Student: The target is a PWWP domain-containing protein, and the binder is an antibody Fv.

Target: SSHSECSSTETFDLPPPGDPPSSSSAPPPAPPSSFSVFSKSVSKCLLPDGRTVCVGDIVWAKIYGFPWWPARVLGITVARRGDTGLAVRQEARVSWFGSPTTSFLPLAQLSPFLETFQSRFDKKRKGPYRRAIAEAASAAKQLTPEVRALLTQFET

Starting design: VH: EVQLVESGGGLVQPGGSLRLSCAASGFTGTFTASHWVRQAPGKGLEWVASILQQLGATSYADSVKGRFTISADTSKNTAYLQMNSLRAEDTAVYYCARSPLASSRRPQDAPFEYWGQGTLVTVSS VL: DIQMTQSPSSLSASVGDRVTITCRASQSINKALAWYQQKPGKAPKLLIYSASTLASGVPSRFSGSRSGTDFTLTISSLQPEDFATYYCQQTYSDLYTFGQGTKVEIK

Predicted starting complex, target first:
């Protein structure tokens, strides 16, 4: 089945708030300058490898020092300089499989789940990782034969 | 003020067990990692184990895999290291450390930003 | 595993000297490298993370740099309180590794 949330139409309307109300942590510091930065939600964006990521997609997400871990993209935000229009930050909000937590990660730290499965998947890792992988595979629905074979070996 | 306090060290015979605790206070973030690092007398730092609390993701140095278990209790803001089948080469000061992943908006390293003062574990006949 | 080769193992320098310590990773770790200072009898203290970002409260005489897999900690003007052992650490892999340390002695 198709996932209509990857349609060609961007859907936005509101800039995100300047400061998230639920966080005392500052966003990453902007360079010292007197320009404004404006954020906009988008339904899709390019990853560094040229592949498209859409809201609703399942991805591998990387926090350095930890394994690539499956997550679902809940939203994508592009921040641009008001004076130049150049993108200064491209982020996704992701929901982690196997945990009720969410995080904001740069698009550079995402990788498409099925398409990069062989390179990101760690067949030796156990515990909560196994549950997270199983949940992500179920959510992805249309597994490729290569991914299905790897998961069959992992489950044995 | 952020503080980490280790406890549970002591003298133990080879083959024995100890459980180390690391009580944390002053942390306000919701996405954190806890680590154990050891230092044998006169030697350098050796990473032992880590846990990313919100995911339950754990990792272990090869020298301790199968013998040590890291865990965390978020309700008590405490991390643990269960050490079984102890050997003489496990003798060290054990530090706990924390990486508050304070900003999740950019890729963050997990640097060991906060450290306790260590607890001594001696494994000797 | 990613090996971190740190050099020199020790050095002596005078107050005011520029001191450079290097660390080489056995494979790419992007910028995921931290530097720590440890004084005798004390826990390590984070100086630098992400190769070049100064941790909070660390004096500006400390700096870090990266060229490929080669990383450098520089103390621009050595102070008496900088007597310590310094460690690099890769923070890219979930199998963290430290360099073997560099002992800095003040003449």
């Amino acid at each position: 089945s198709s996932h209509s949330e990857c349609s060609s139409t961007e859907t936005f309307d509101l800039p995100p708030p300047g400061d998230p109300p639920s966080s005392s942590s500052a966003p990453p510091p902007a360079p010292p300058s007197s320009f404004s930065v404006f954020s906009k939600s988008v339904s899709k964006c390019l990853l560094p490898d040229g592949r498209t990521v859409c809201v609703g997609d399942i991805v591998w997400a990387k926090i350095y020092g930890f394994p690539w871990w499956p997550a679902r993209v809940l939203g994508i935000t592009v921040a641009r300089r008001g004076d130049t229009g150049l993108a200064v930050r491209q982020e996704a909000r992701v929901s982690w499989f196997g945990s009720p937590t969410t995080s904001f990660l740069p698009l550079a730290q995402l990788s498409p789940f099925l398409e990069t499965f062989q390179s990101r998947f760690d067949k030796k890792r156990k515990g909560p990782y196994r549950r997270a992988i199983a949940e992500a595979a179920s959510a992805a629905k249309q597994l490729t034969p290569e991914v299905r074979a790897l998961l069959t070996q992992f489950e044995t | 003020e952020v503080q980490l306090v280790e406890s549970g060290g002591g003298l133990v015979q080879p083959g024995g067990s100890l459980r180390l605790s690391c009580a944390a206070s002053g942390f306000t973030g919701t996405f954190t990692a806890s680590h154990w690092v050891r230092q044998a007398p006169g030697k350098g730092l050796e990473w032992v184990a880590s846990i990313l609390q919100q995911l339950g993701a754990t990792s272990y140095a090869d020298s301790v895999k199968g013998r040590f278990t890291i865990s965390a209790d978020t309700s008590k803001n405490t991390a643990y290291l269960q050490m079984n089948s102890l050997r003489a080469e496990d003798t060290a000061v054990y530090y706990c450390a924390r990486s508050p992943l304070a900003s999740s908006r950019r890729p963050q390293d997990a640097p060991f930003e906060y450290w306790g003062q260590g607890t001594l574990v001696t494994v000797s006949s | 595993d990613i090996q971190m080769t740190q050099s020199p193992s020790s050095l002596s320098a005078s107050v005011g000297d520029r001191v450079t310590i290097t660390c080489r990773a056995s494979q790419s770790i992007n910028k995921a490298l931290a530097w720590y200072q440890q004084k005798p009898g004390k826990a390590p203290k984070l100086l630098i993370y992400s190769a070049s970002t100064l941790a909070s409260g660390v004096p500006s005489r400390f700096s870090g740099s990266r060229s490929g897999t080669d990383f450098t900690l520089t103390i621009s003007s050595l102070q008496p309180e900088d007597f310590a052992t310094y460690y690099c650490q890769q923070t890219y892999s979930d199998l963290y590794t430290f360099g073997q340390g560099t002992k800095v002695e003040i003449k």

How does it sit?

Tutor: Mainly around the target's Ile63 to Phe66 loop. Numbering is sequential along each chain; binder residues carry HC or LC (heavy or light chain), and unlabelled residues are the target's. LC Thr91, LC Tyr92 and LC Tyr96 hydrogen-bond to the Gly65 backbone. HC Leu52 rests on Phe66, HC Leu55 on Trp69 and Trp96, and HC Phe31 on Ile63, Trp96 and Thr101. LC Asp94 forms a salt bridge with Arg125. All structures and binding changes here are computed, not measured.

Student: With that as the reference, say we introduce HC L55I + HC P107M. Gain, loss, or no real change?

Tutor: A predicted loss. HC Ile55 keeps both tryptophans and adds Ser99, while HC Met107 reaches Ile63. However, HC Phe31 loses Ile63 and Trp96, so the new packing may come at the expense of the old.

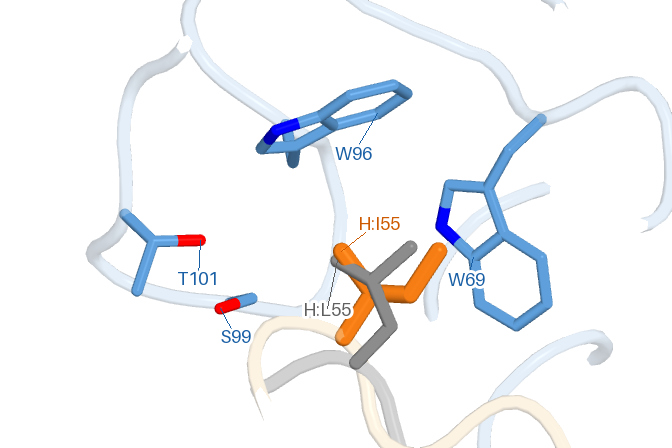
HC L55I near Trp69, Trp96 and Ser99, with the old side chain gray, the new one orange and target residues blue. These views use one predicted model apiece and draw its polar contacts as dashes; some don't hold up in repeat predictions, and the text doesn't count them.

Student: How would binding shift with HC L52F + HC L101V + LC A32S + LC Y96F?

Tutor: It would likely weaken. LC Phe96 gains Phe66 but lacks the hydroxyl that bonded to Gly65. HC Phe52 adds Ile63, HC Val101 loses a faint touch there, and LC Ser32 still only grazes Tyr64. HC Phe31 again loses Trp96. The missing hydrogen bond is one suspect among several.

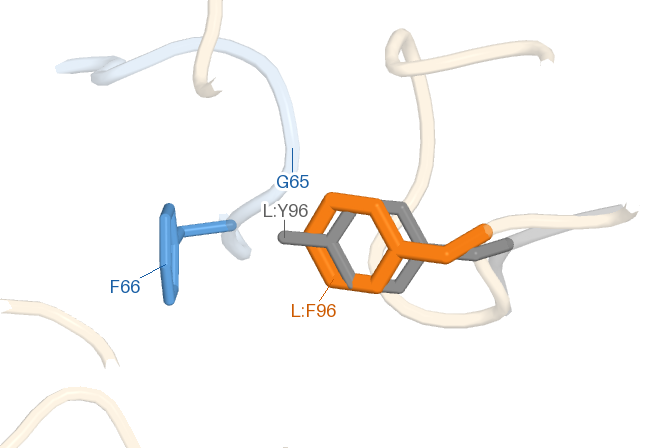
LC Y96F beside Gly65 and Phe66.

Student: Does LC Y92I weaken or strengthen binding?

Tutor: Neither; the prediction is steady, and we keep the reference. Isoleucine also packs against Tyr64, and the bond to Gly65 runs between backbones, so the ring seems dispensable.

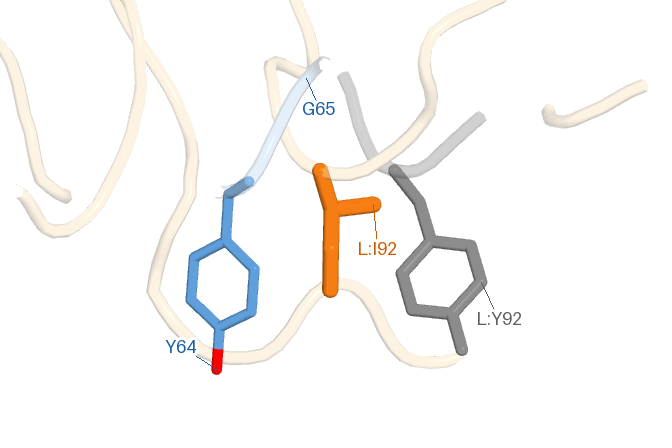
LC Y92I beside Tyr64 and Gly65.

Student: Quick check on LC A32V: gain, loss, or wash?

Tutor: A predicted gain, making this the reference. Alanine hardly reached Tyr64; valine's extra methyl groups pack against it, plausibly filling a gap. LC Asn30 loses its hydrogen bond to Tyr64, but HC Ser104 now meets Phe104 and LC Tyr96 meets Phe66. HC Arg105 also comes near the like-charged Arg89.

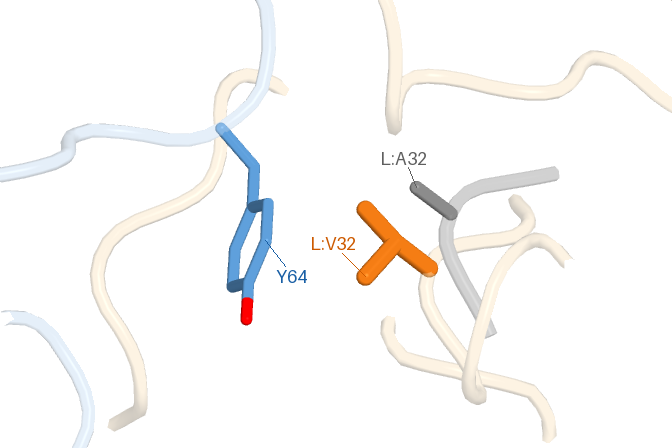
LC A32V beside Tyr64.

Student: Suppose we swap in HC L101F + HC D109E. An upgrade?

Tutor: Yes, a predicted upgrade, and both carry forward. HC Leu101 packs on Ile63 in the reference, and phenylalanine does likewise. Glutamate, one carbon longer, lies against Tyr64, which aspartate only brushed. That reach may explain the gain, though neither mutation is isolated.

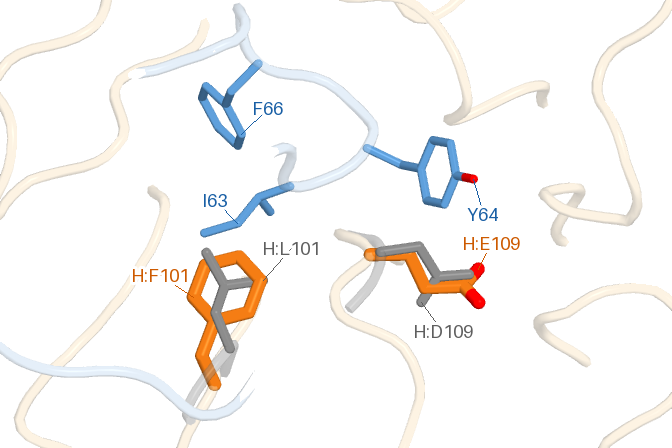
HC L101F + HC D109E near Ile63, Tyr64 and Phe66.

Student: Does HC L55A + HC S104A + HC P107V + LC S93I damage binding?

Tutor: It does; predicted binding suffers greatly, and no reliable pose emerges. HC Pro107 and LC Ser93 made only glancing contacts, while HC Ser104 met Phe104. Trimming the leucine that covered two tryptophans is a plausible cause, but unproven.

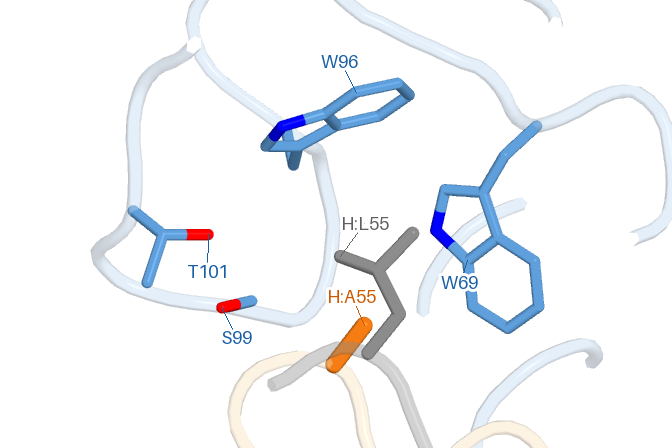
HC L55A near Trp69 and Trp96.

Student: Say we introduce HC L55M + HC F101K + HC S104I + LC Y92L. Gain, loss, or no change?

Tutor: A large predicted loss, with a shifted pose. HC Met55 keeps the tryptophans, LC Leu92 adds a bond to Lys62, and HC Ile104 trades Phe104 for Thr101 and Ser103. But HC Lys101 leaves Ile63, perhaps because charge suits that greasy spot poorly. HC Phe31 loses Trp96 and Thr101, and HC Gln54 its bond to Ser99. A new salt bridge from HC Arg106 to Glu91 apparently cannot compensate.

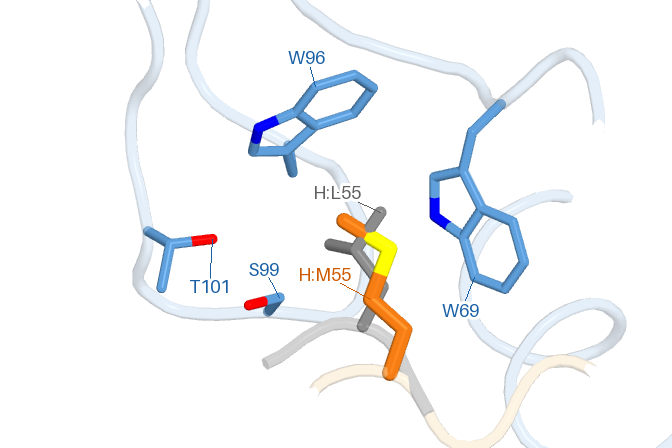
HC L55M near Trp69, Trp96, Ser99 and Thr101.

Student: How would binding shift with HC S50R + HC L52M + HC L55I + LC D94T?

Tutor: It would likely weaken sharply. No placement is trustworthy, so I can only reason from the old contacts. The variant alters packing on Phe66 and the tryptophans, removes the Arg125 salt bridge, and may crowd Phe66 with arginine where a small serine sat.

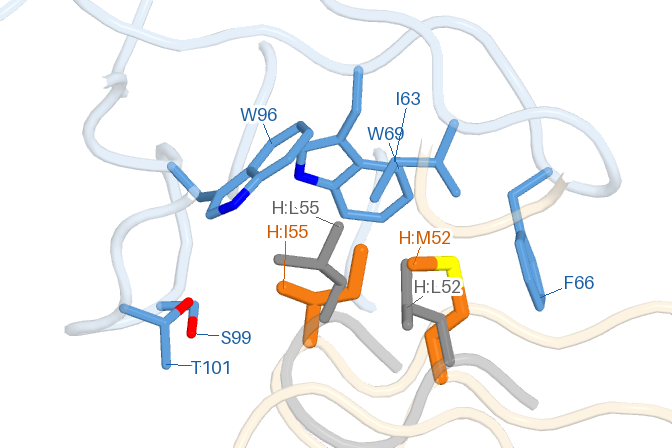
HC L55I + HC L52M, overlaid on the reference pose near Phe66, Trp69 and Trp96.

Student: Does HC L52E + HC R105Y + LC Y92F + LC Y96I weaken or strengthen binding?

Tutor: The model says it weakens greatly, leaving the pose uncertain. Glutamate would put charge against Phe66, and LC Ile96 cannot supply the side-chain bond to Gly65. Either could outweigh relieving the repulsion between HC Arg105 and Arg89. LC Phe92 looks milder, since isoleucine was tolerated there.

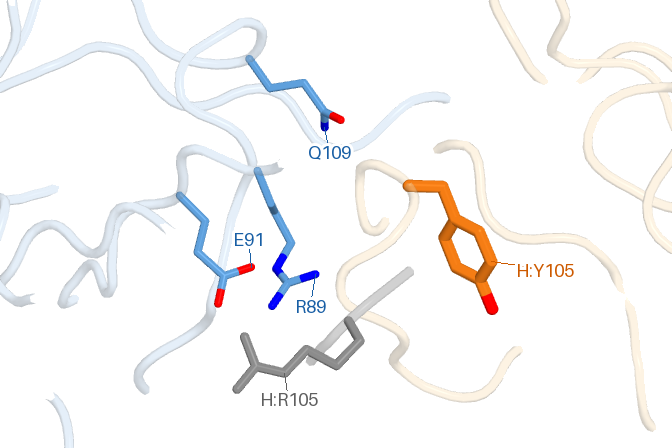
HC R105Y, overlaid on the reference pose near Arg89, Glu91 and Gln109.

Student: Quick check on HC Q108T + LC D94T: gain, loss, or wash?

Tutor: A large predicted loss, without a dependable pose. In the reference, HC Gln108 packs against Ile63 and Leu105 and hydrogen-bonds with Tyr64, Phe104 and Gln109. Threonine is probably too short to preserve that network. The Arg125 salt bridge goes too, so this variant cannot separate the causes.

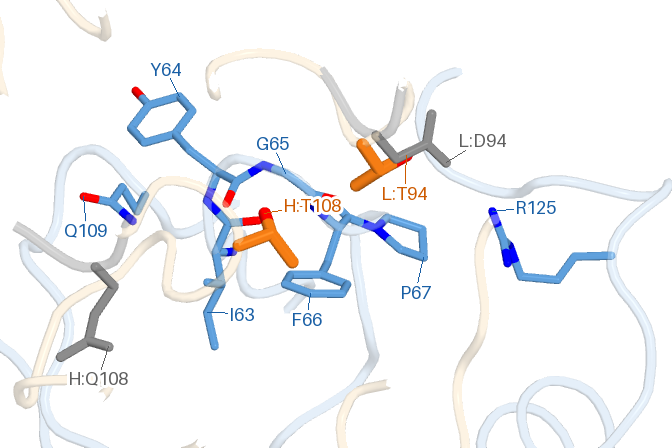
HC Q108T + LC D94T, overlaid on the reference pose near Ile63, Tyr64, Gln109 and Arg125.

Student: Suppose we swap in HC F101L + HC S104R + HC F112M + LC D94T. An upgrade?

Tutor: Yes, a predicted upgrade, and this becomes the reference. HC Arg104 keeps Phe104 and adds a salt bridge to Glu91. LC Thr94 exchanges the Arg125 bridge for packing on Gly65, Phe66 and Pro67. The restored HC Leu101 holds Ile63, and HC 112 makes no lasting contact either way. Credit cannot be divided, but LC Thr94 is tolerated here, which points to HC Q108T in the previous variant.

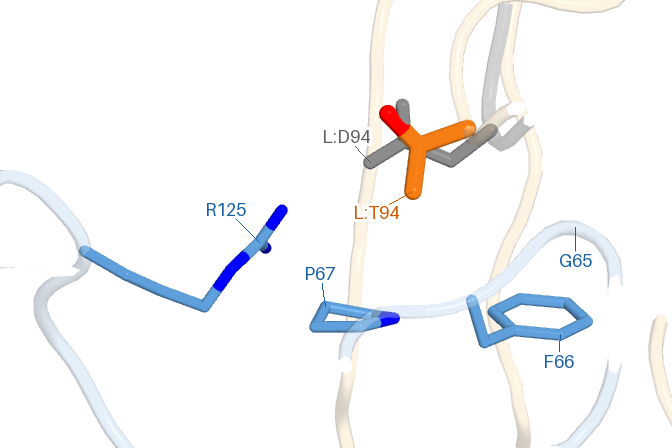
LC D94T near Gly65, Phe66, Pro67 and Arg125.

Student: Does HC H35R + HC S50L + HC R105Y + HC E109S damage binding?

Tutor: It does; predicted binding suffers badly, and the pose is unresolved. HC Arg105, although near Arg89, now pairs with Asp19, a salt bridge tyrosine cannot make. HC Ser109 probably falls short of Tyr64, and larger side chains at HC 35 and HC 50 may crowd Phe66.

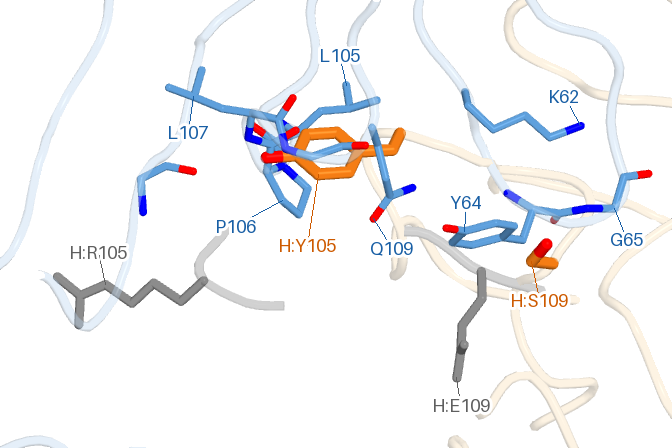
HC R105Y + HC E109S, overlaid on the reference pose near Lys62, Tyr64 and Gln109.

Student: Say we introduce HC L101Y. Gain, loss, or no change?

Tutor: A predicted loss. Tyrosine gives up leucine's packing on Ile63, even as HC Arg105 sheds its close approach to Arg89. Phenylalanine kept the Ile63 contact in an earlier reference, so the polar hydroxyl seems a likelier problem than the ring.

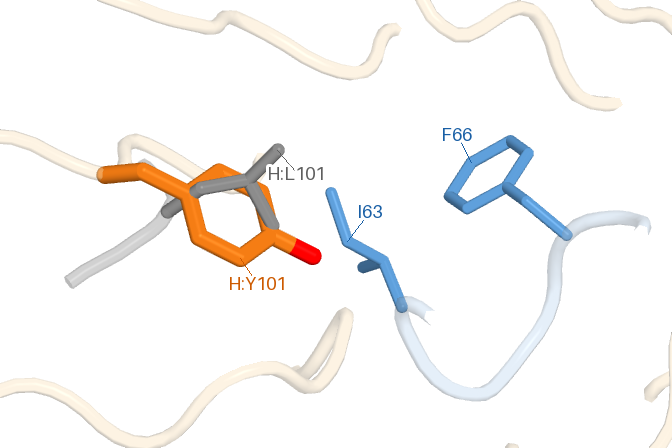
HC L101Y near Ile63 and Phe66.

Student: How would binding shift with HC L52R?

Tutor: It would likely weaken drastically, with no credible pose. This mutation stands alone, replacing the leucine on Phe66 with a long, charged side chain. That spot appears to need compact hydrophobic packing, consistent with the earlier glutamate variant.

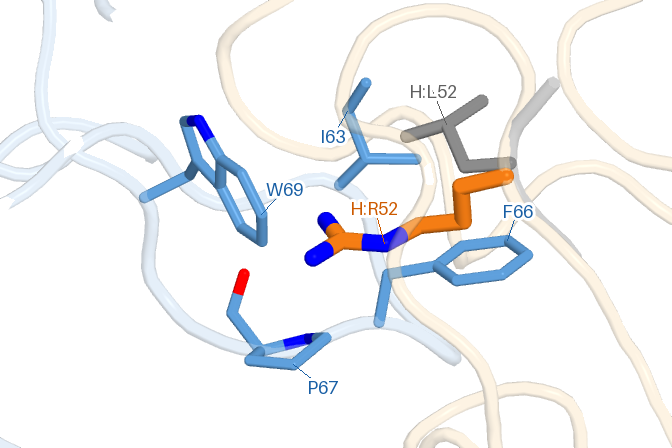
HC L52R, overlaid on the reference pose near Phe66, Pro67 and Trp69.

Student: Which design comes out best?

Tutor: The one carrying HC S104R + HC D109E + HC F112M + LC A32V + LC D94T. Its predicted binding is far better than the start's, with a confidently modelled interface.

Final design: VH: EVQLVESGGGLVQPGGSLRLSCAASGFTGTFTASHWVRQAPGKGLEWVASILQQLGATSYADSVKGRFTISADTSKNTAYLQMNSLRAEDTAVYYCARSPLASRRRPQEAPMEYWGQGTLVTVSS VL: DIQMTQSPSSLSASVGDRVTITCRASQSINKVLAWYQQKPGKAPKLLIYSASTLASGVPSRFSGSRSGTDFTLTISSLQPEDFATYYCQQTYSTLYTFGQGTKVEIK

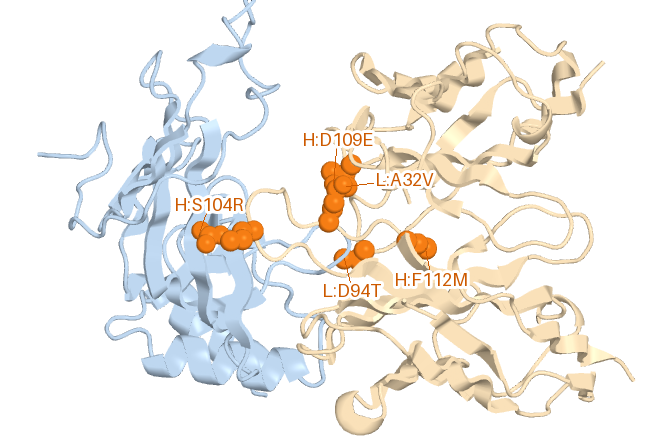
The final complex, with the target pale blue, the binder pale orange and side chains that differ from the start as orange spheres.

Student: So what does this target want?

Tutor: The predictions favor a close fit around Ile63 to Phe66: leucine at HC 52, leucine or phenylalanine at HC 101, and valine at LC 32, with HC Glu109 and LC Thr94 alongside. LC Tyr96 and HC Gln108 supply hydrogen bonds worth keeping, while LC 92 accepts tyrosine or isoleucine. HC Phe31 and HC Leu55 cover the tryptophan patch, and arginines at HC 104 and HC 105 meet Glu91 and Asp19.

Avoid charge at HC 52 and polar groups at HC 101. With less certainty, since those mutations came in groups, avoid shortening HC Gln108 or HC Leu55, enlarging HC Ser50, or displacing HC Phe31.